The binder covers a surface formed mainly by helices of the target, a DUF6841 domain-containing protein from Nocardia terpenica. Exposed hydrophobic and polar side chains lie beside a run of acidic residues, with loops and a bit of strand at the margins. All structures and effects on binding described here come from computation, not from experiment.

Target sequence: MPPQRKETTMANKTMAKPGARGKVDIGPTISRFASIADEVSDWYTLYSQVFIDEVTSAEPDPAGLLDYYAIPMWMVTPARTVVVDEPRKMFDVINEEFRRMLATGYASAHDEDRVVRVLDERSVIVEATWVRYNRAGEEIERNRSQSTAVRTDKGWRIAIMSNVELD

Starting design, a 67-residue minibinder: MTDEELIRAVADYLIEEYQEQMRETGQIAQELKVQLLPQFHRVEASIPPELREILKAIRRRVFRALR

Computed backbone of the complex, before any changes:
């Protein structure tokens, strides 16, 4: 298969003249936020697939996930708030979650009812219900989470993660 | 050729090509991975089911390397 030097999706014609009016223009702002929402939704799908690929691999390695989280990251659960403020602690948190999931017989997952809410060009909230299955295809766990993704120079990263009540 | 040798050979080939693409375009790794994911899914839909684990392992290795 010949390698592709690039996939061209850059050709766009909606190069609105942002500086021309000097202030926020509602029409172009709606377009920009819709584009950001799609970008983050696609990123969340990537993050989800990388997580699933890692936890279901023969040798799961939390290092494969580190680029998807901010340092610091705030994890909020009903029991406590944990601040993950360095990469080693992030590694340990992810590893602990891998172990918990594998102990339940985890084999696959998907998300549903995804809601993406753009706060601004650098912060977006993604809310989704995760459904997890064992090797027999039986649902073993379901939870809804809310993640605040922030834009960095290396892409989007989760900065806040919290549980949301189902239903 | 073992499954592991196949995975490494294909993934390492792809990694080199995609790293060059990122150097040439200035595209960051996450942008490229977002573009690649549907391509991997299309391949998965077109191969025999018994090759699915090999494809997943290739994707994991490629995505781990593109940073």
């Amino acid at each position: 298969m010949p390698p592709q030097r690039k996939e061209t999706t850059m050709a766009n014609k909606t190069m609105a003249k942002p500086g021309a009016r000097g202030k926020v223009d509602i029409g172009p702002t709606i377009s920009r936020f819709a584009s950001i929402a799609d970008e983050v939704s696609d990123w969340y799908t990537l993050y989800s697939q990388v997580f699933i690929d890692e936890v279901t691999s023969a040798e799961p390695d939390p290092a494969g996930l580190l680029d998807y989280y901010a340092i610091p990251m705030w994890m909020v659960t009903p029991a406590r708030t944990v601040v993950v403020d360095e990469p080693r602690k992030m590694f340990d948190v992810i590893n602990e979650e891998f172990r918990r999931m594998l102990a339940t017989g985890y084999a696959s997952a998907h998300d549903e009812d995804r809601v993406v809410r753009v706060l601004d060009e650098r912060s977006v909230i993604v809310e989704a219900t995760w459904v997890r299955y064992n090797r027999a295809g039986e649902e073993i766990e379901r939870n809804r989470s809310q993640s605040t993704a922030v834009r960095t120079d290396k892409g989007w990263r989760i900065a806040i993660m919290s549980n949301v009540e189902l239903d | 050729m073992t499954d592991e040798e196949l995975i490494r050979a294909v993934a390492d080939y792809l990694i080199e090509e995609y790293q060059e693409q990122m150097r040439e375009t200035g595209q960051i790794a996450q942008e490229l991975k977002v573009q690649l994911l549907p391509q991997f899914h299309r391949v998965e839909a077109s191969i025999p089911p018994e090759l699915r684990e090999i494809l997943k392992a290739i994707r994991r290795r490629v995505f781990r390397a593109l940073r």

The binder meets this surface with its second and third helices and adjoining loops. Every mutant is made from the incumbent, the best design so far, and compared with it. Substitutions always refer to the binder.

The first mutant combines Y13L, Q21L and R60P, and predicted affinity falls sharply. Tyr13 and Gln21, in helix 1, make no steady target contact, but Arg60, in helix 3, forms a salt bridge with target Glu54, rests against Ser57 and hydrogen-bonds to the Glu59 backbone. The mutant has no reliable pose. Proline cannot supply these polar interactions and tends to break helices, making it the likeliest culprit.

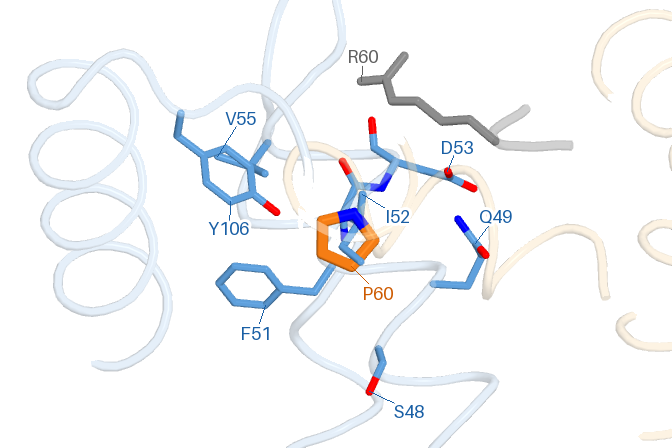
R60P overlaid on the earlier pose near target Gln49, Ile52 and Asp53, with the old side chain gray, the new one orange and target residues blue. Throughout, dashed lines are the polar contacts of just the one model drawn; the discussion ignores those that don't recur across predictions.

With Y18F, predicted binding is essentially unchanged. The substitution removes a hydroxyl from helix 1, where neither ring engages the target steadily, and the incumbent stays.

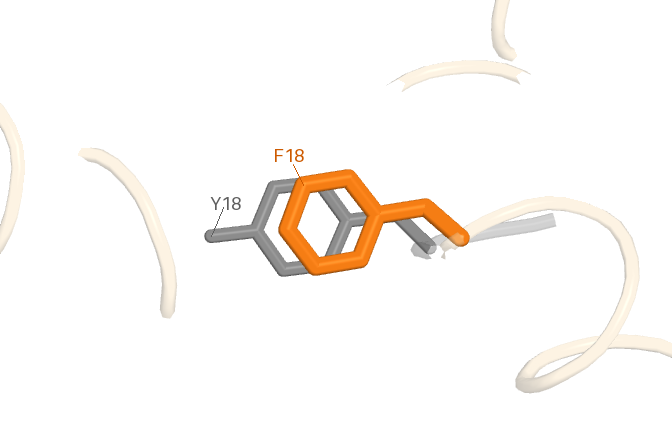
Y18F, with no target residue close enough to draw.

E17N is predicted to improve binding. Neither residue at this helix 1 position holds a target contact, so the effect is probably indirect. Elsewhere, binder Arg60 gains a hydrogen bond to target Ser57, while binder Arg64 stops packing against target Gly64. This mutant becomes the incumbent.

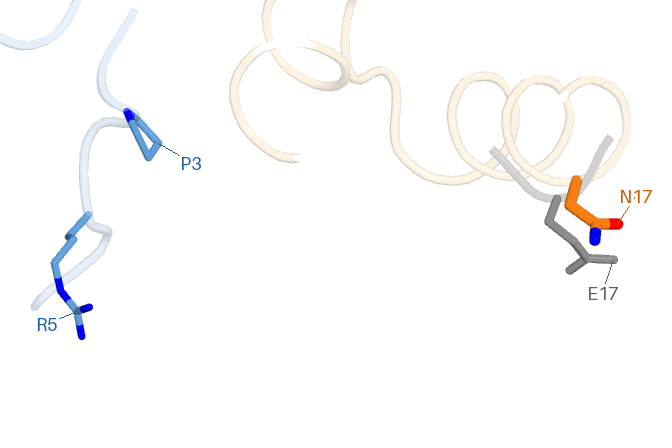
E17N with target Pro3 and Arg5.

Together, I28T, K33R and L37A are expected to hurt badly. In the incumbent, loop residue Ile28 lies against target Lys154, while in helix 2 Lys33 packs against target Leu46, and Leu37 against Thr45 and Gln49. No dependable complex emerges for the mutant. Threonine and alanine offer less hydrophobic surface, a plausible cause, although the three effects cannot be separated.

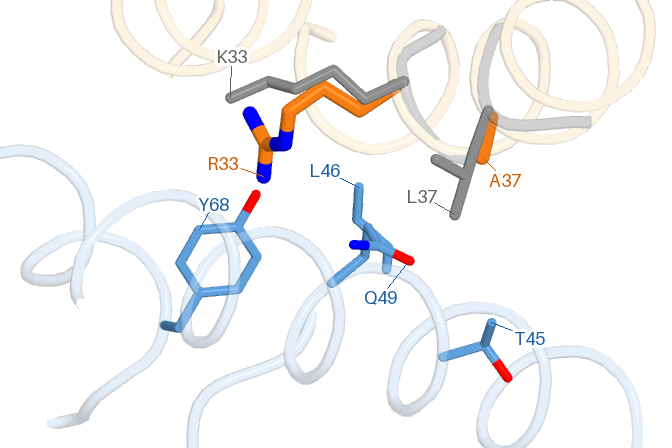
L37A and K33R overlaid on the earlier pose near target Thr45, Leu46 and Gln49.

Q27M with I28L leaves predicted affinity about level. Both lie in the loop before helix 2. Position 27 has no steady target contact either way, and Leu28 rests on target Lys154 as isoleucine does. Neither substitution is kept.

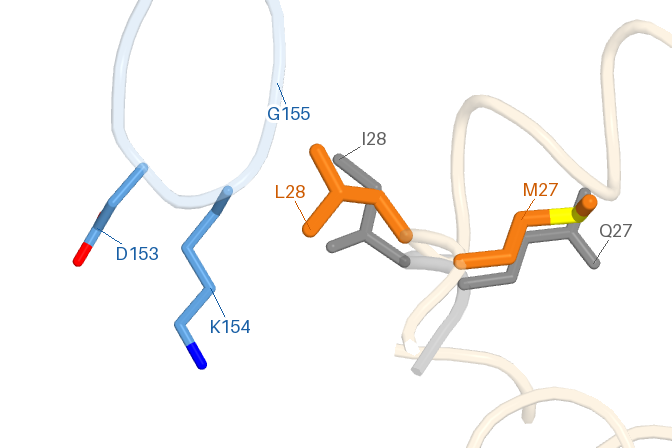
I28L and Q27M with target Asp153, Lys154 and Gly155.

Predicted binding is greatly reduced by Q30I, K33I and R60Y. Gln30, in helix 2, hydrogen-bonds to target Trp43 and to the backbones of Asp67 and Trp156, and lies against Gly155. Isoleucine has no polar group to take over those bonds. With the contacts of binder Lys33 and Arg60 also disturbed, the mutant finds no convincing pose.

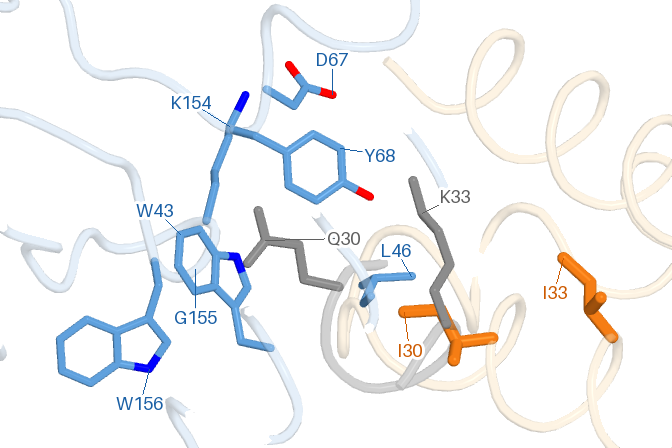
Q30I and K33I overlaid on the earlier pose near target Trp43, Leu46, Asp67 and Trp156.

The pair L37R and R67G is predicted to impair binding severely, leaving the binder's placement uncertain. Arginine puts a charge where leucine covers target Thr45 and Gln49, and glycine removes the salt bridge between the binder's terminal Arg67 and target Asp67. Either could be responsible.

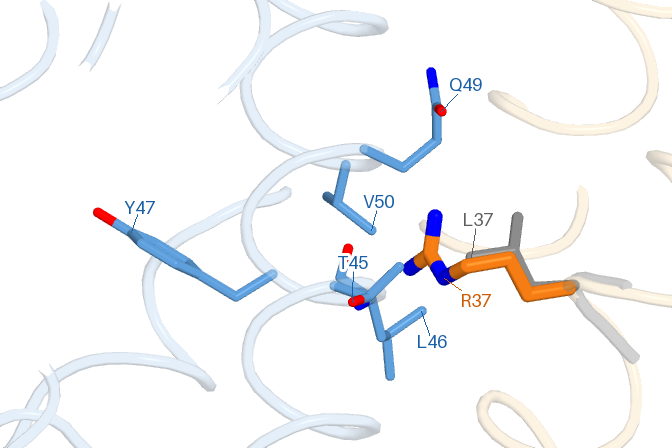
L37R overlaid on the earlier pose near target Thr45, Leu46 and Gln49.

V34L alone makes predicted affinity fall steeply. Val34, in helix 2, sits against target Asp42 and Leu46, whereas the leucine mutant cannot be placed with confidence. Both side chains are hydrophobic, so the problem is probably fit: this spot seems to have little room for an extra carbon or a different branching pattern.

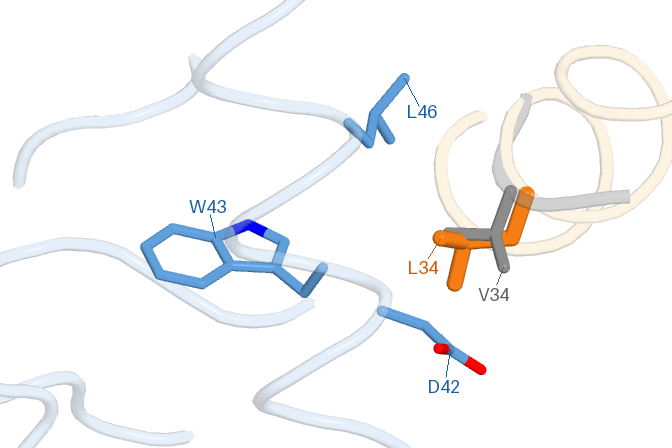
V34L with target Asp42, Trp43 and Leu46.

On its own, I28L is expected to hurt considerably. Where isoleucine packs against target Lys154, leucine now only grazes Asp153, Lys154 and Gly155, and binder Arg60 loses its hydrogen bond to target Ser57. Leucine keeps the packing when accompanied by Q27M, so its effect appears to depend on the rest of the sequence.

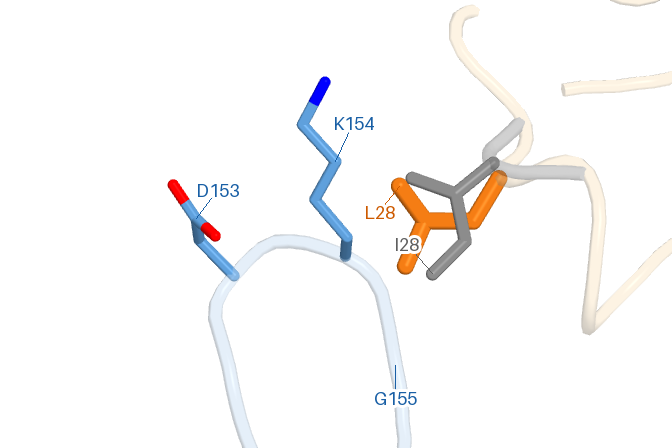
I28L with target Asp153, Lys154 and Gly155.

Combining R60Y with R67N strongly reduces predicted binding and yields no trustworthy pose. The binder's arginines pair with target Glu54 and Asp67, respectively. Tyrosine and asparagine can form hydrogen bonds but carry no charge, which likely suits this acidic surface poorly.

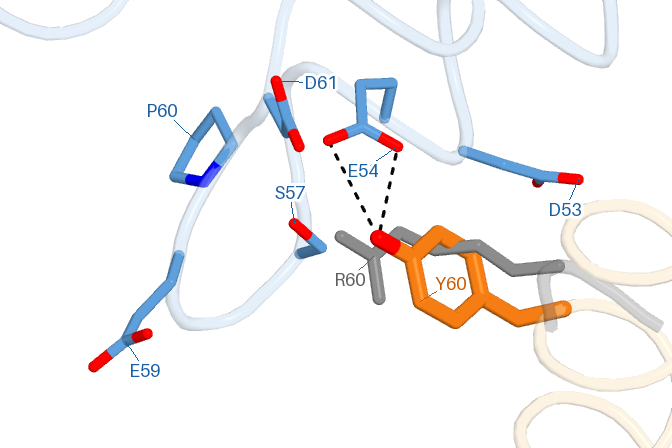
R60Y with target Asp53, Glu54, Ser57 and Glu59.

H41F is predicted to impair binding markedly. His41, in helix 2, hydrogen-bonds to target Gln49 in the starting design but only brushes it in the incumbent. The phenylalanine mutant has no well-defined pose. A polar ring may matter here, though so light a contact hardly explains so large a loss.

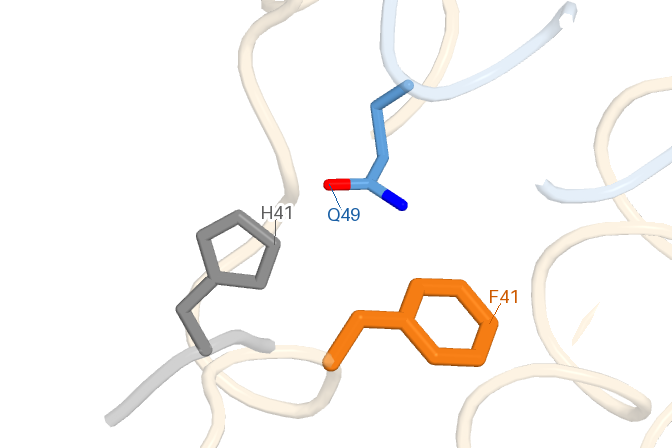
H41F overlaid on the earlier pose beside target Gln49.

Predicted affinity rises with L6I, N17E and I28L. Positions 6 and 17, in helix 1, have no steady target contact before or after, and N17E restores the starting residue. Leu28 keeps the packing against target Lys154. Binder Arg64 regains its contact with target Gly64, while binder Arg60 gives up its hydrogen bond to target Ser57. Since I28L alone is predicted to hurt, the gain belongs to the combination, which becomes the incumbent.

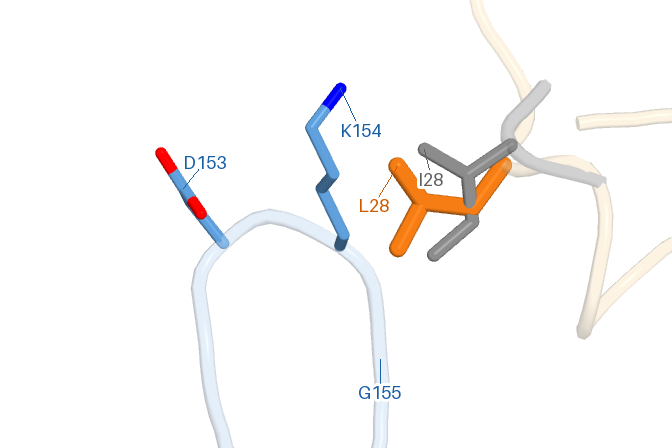
I28L with target Asp153, Lys154 and Gly155.

Adding Q21I and E31Q improves predicted binding. Neither position 21 in helix 1 nor position 31 in helix 2 touches the target steadily in either form, so contacts do not explain the gain. Isoleucine might firm up the binder's fold, and losing a negative charge might ease the approach to an acidic surface. Both substitutions are carried forward.

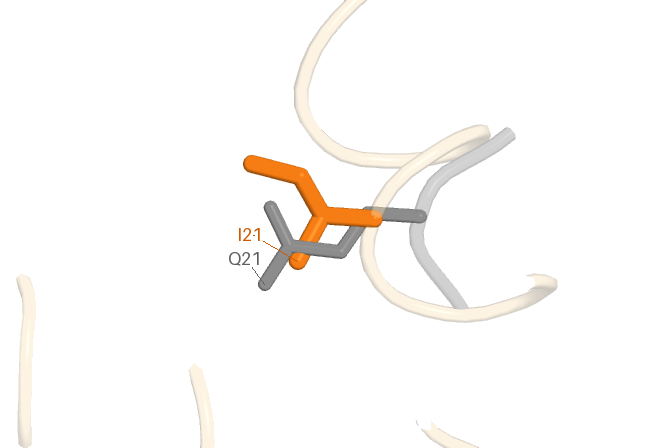
Q21I, with no target residue close enough to draw.

Q30S lowers predicted affinity. Glutamine's hydrogen bonds to target Trp43 and the Asp67 and Trp156 backbones disappear, and serine makes only glancing contact with Trp43, Leu46, Lys154 and Gly155. This single substitution suggests that polarity is not enough: the side chain must also reach its partners.

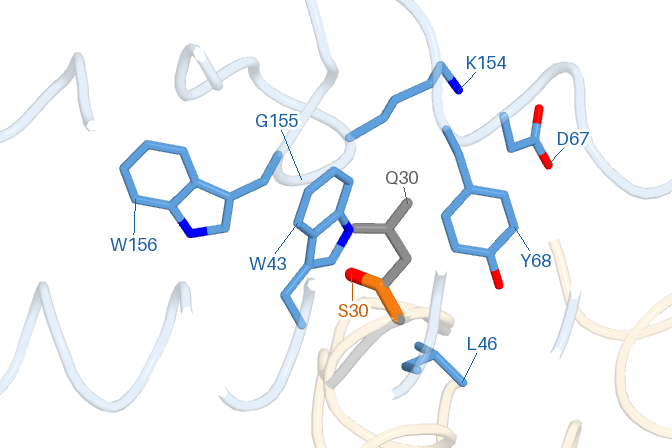
Q30S with target Trp43, Asp67, Gly155 and Trp156.

Binding is predicted to weaken with L28K and R64N. Lys28 gives up leucine's packing against target Lys154 and merely skims Asp153. In helix 3, Arg64 forms salt bridges with target Glu54 and Asp61 and packs against Asp61 and Gly64, whereas the shorter, neutral asparagine manages only a hydrogen bond to Glu54. New packing between binder Arg60 and target Asp53 evidently does not compensate.

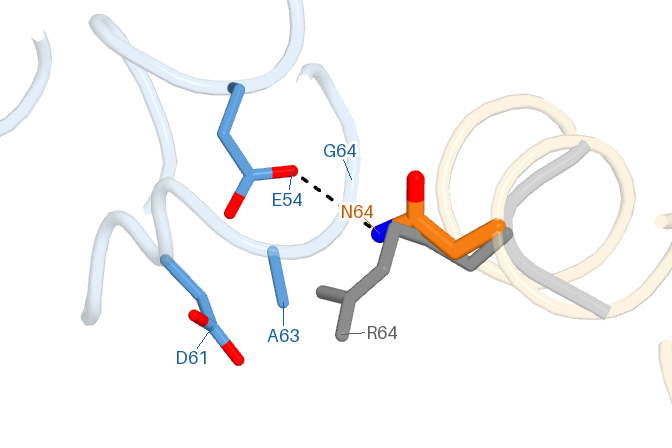
R64N with target Glu54, Asp61 and Gly64.

For V34Y, R59Y and R64K, predicted affinity falls a long way, and no reliable pose remains. Tyrosine is far bulkier than Val34, in a spot where even leucine seems not to fit. Arg59, in helix 3, lies against target Gln49 and forms a salt bridge with Asp53, which tyrosine cannot reproduce. Lys64 preserves the charge, but its own effect is hidden by the other substitutions.

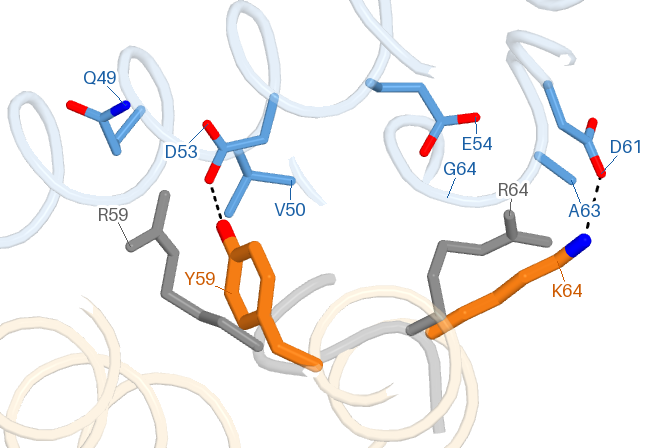
R64K and R59Y with target Gln49, Asp53, Glu54 and Asp61.

Q30Y and K33W are expected to hurt a great deal. Large rings replace the amide that bonds to target Trp43 and the flexible chain that rests on target Leu46. The binder no longer docks convincingly, perhaps because of crowding as well as lost hydrogen bonds.

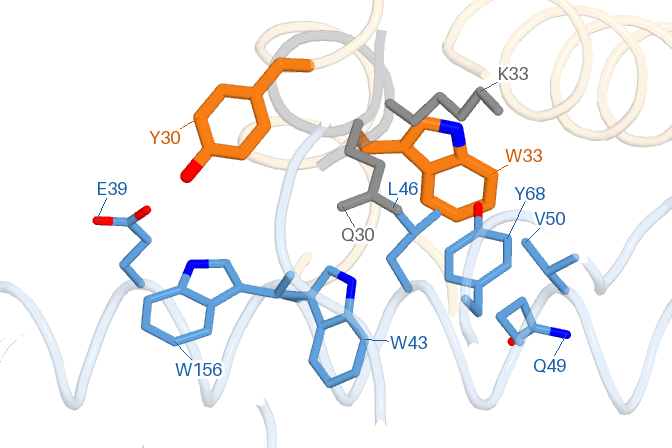
Q30Y and K33W overlaid on the earlier pose near target Trp43, Leu46 and Trp156.

When Q30S is paired with R64E, predicted binding is drastically reduced. Serine alone already forfeits glutamine's hydrogen bonds, and now no credible pose is found at all. The further loss points to Glu64, which presumably trades attraction to target Glu54 and Asp61 for repulsion.

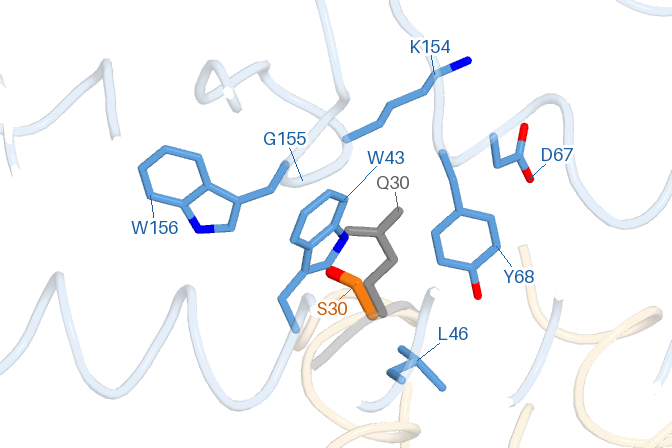
Q30S overlaid on the earlier pose near target Trp43, Asp67 and Trp156.

The best design overall is the incumbent formed by adding Q21I and E31Q. It differs from the start by L6I, Q21I, I28L and E31Q, has a confidently modelled interface, and is predicted to bind far better.

Final sequence: MTDEEIIRAVADYLIEEYQEIMRETGQLAQQLKVQLLPQFHRVEASIPPELREILKAIRRRVFRALR

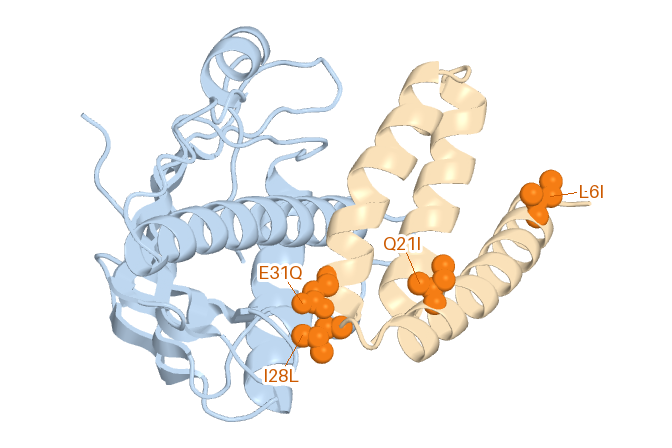
The final complex, with the target pale blue, the binder pale orange and side chains that differ from the start as orange spheres.

Against this target, the predictions favor a long polar side chain, glutamine, at binder position 30, reaching target Trp43 and the Asp67 and Trp156 backbones. They favor a compact valine at 34, which joins binder Lys33 and Phe63 around target Leu46, along with leucine at 37 and histidine at 41 beside target Gln49. Position 28 takes isoleucine or, depending on context, leucine against target Lys154. Arginines at binder positions 59, 60, 64 and 67 match the target's Asp53, Glu54, Asp61 and Asp67, although these arginines are only ever changed alongside other residues.

The predictions argue against enlarging position 34, shortening position 30 or filling it with a hydrophobic or aromatic residue, placing phenylalanine at 41, and removing or reversing the positive charges that face the acidic patch. The predicted gains come with the main contacts preserved and with modest substitutions at the edge of the interface or away from it.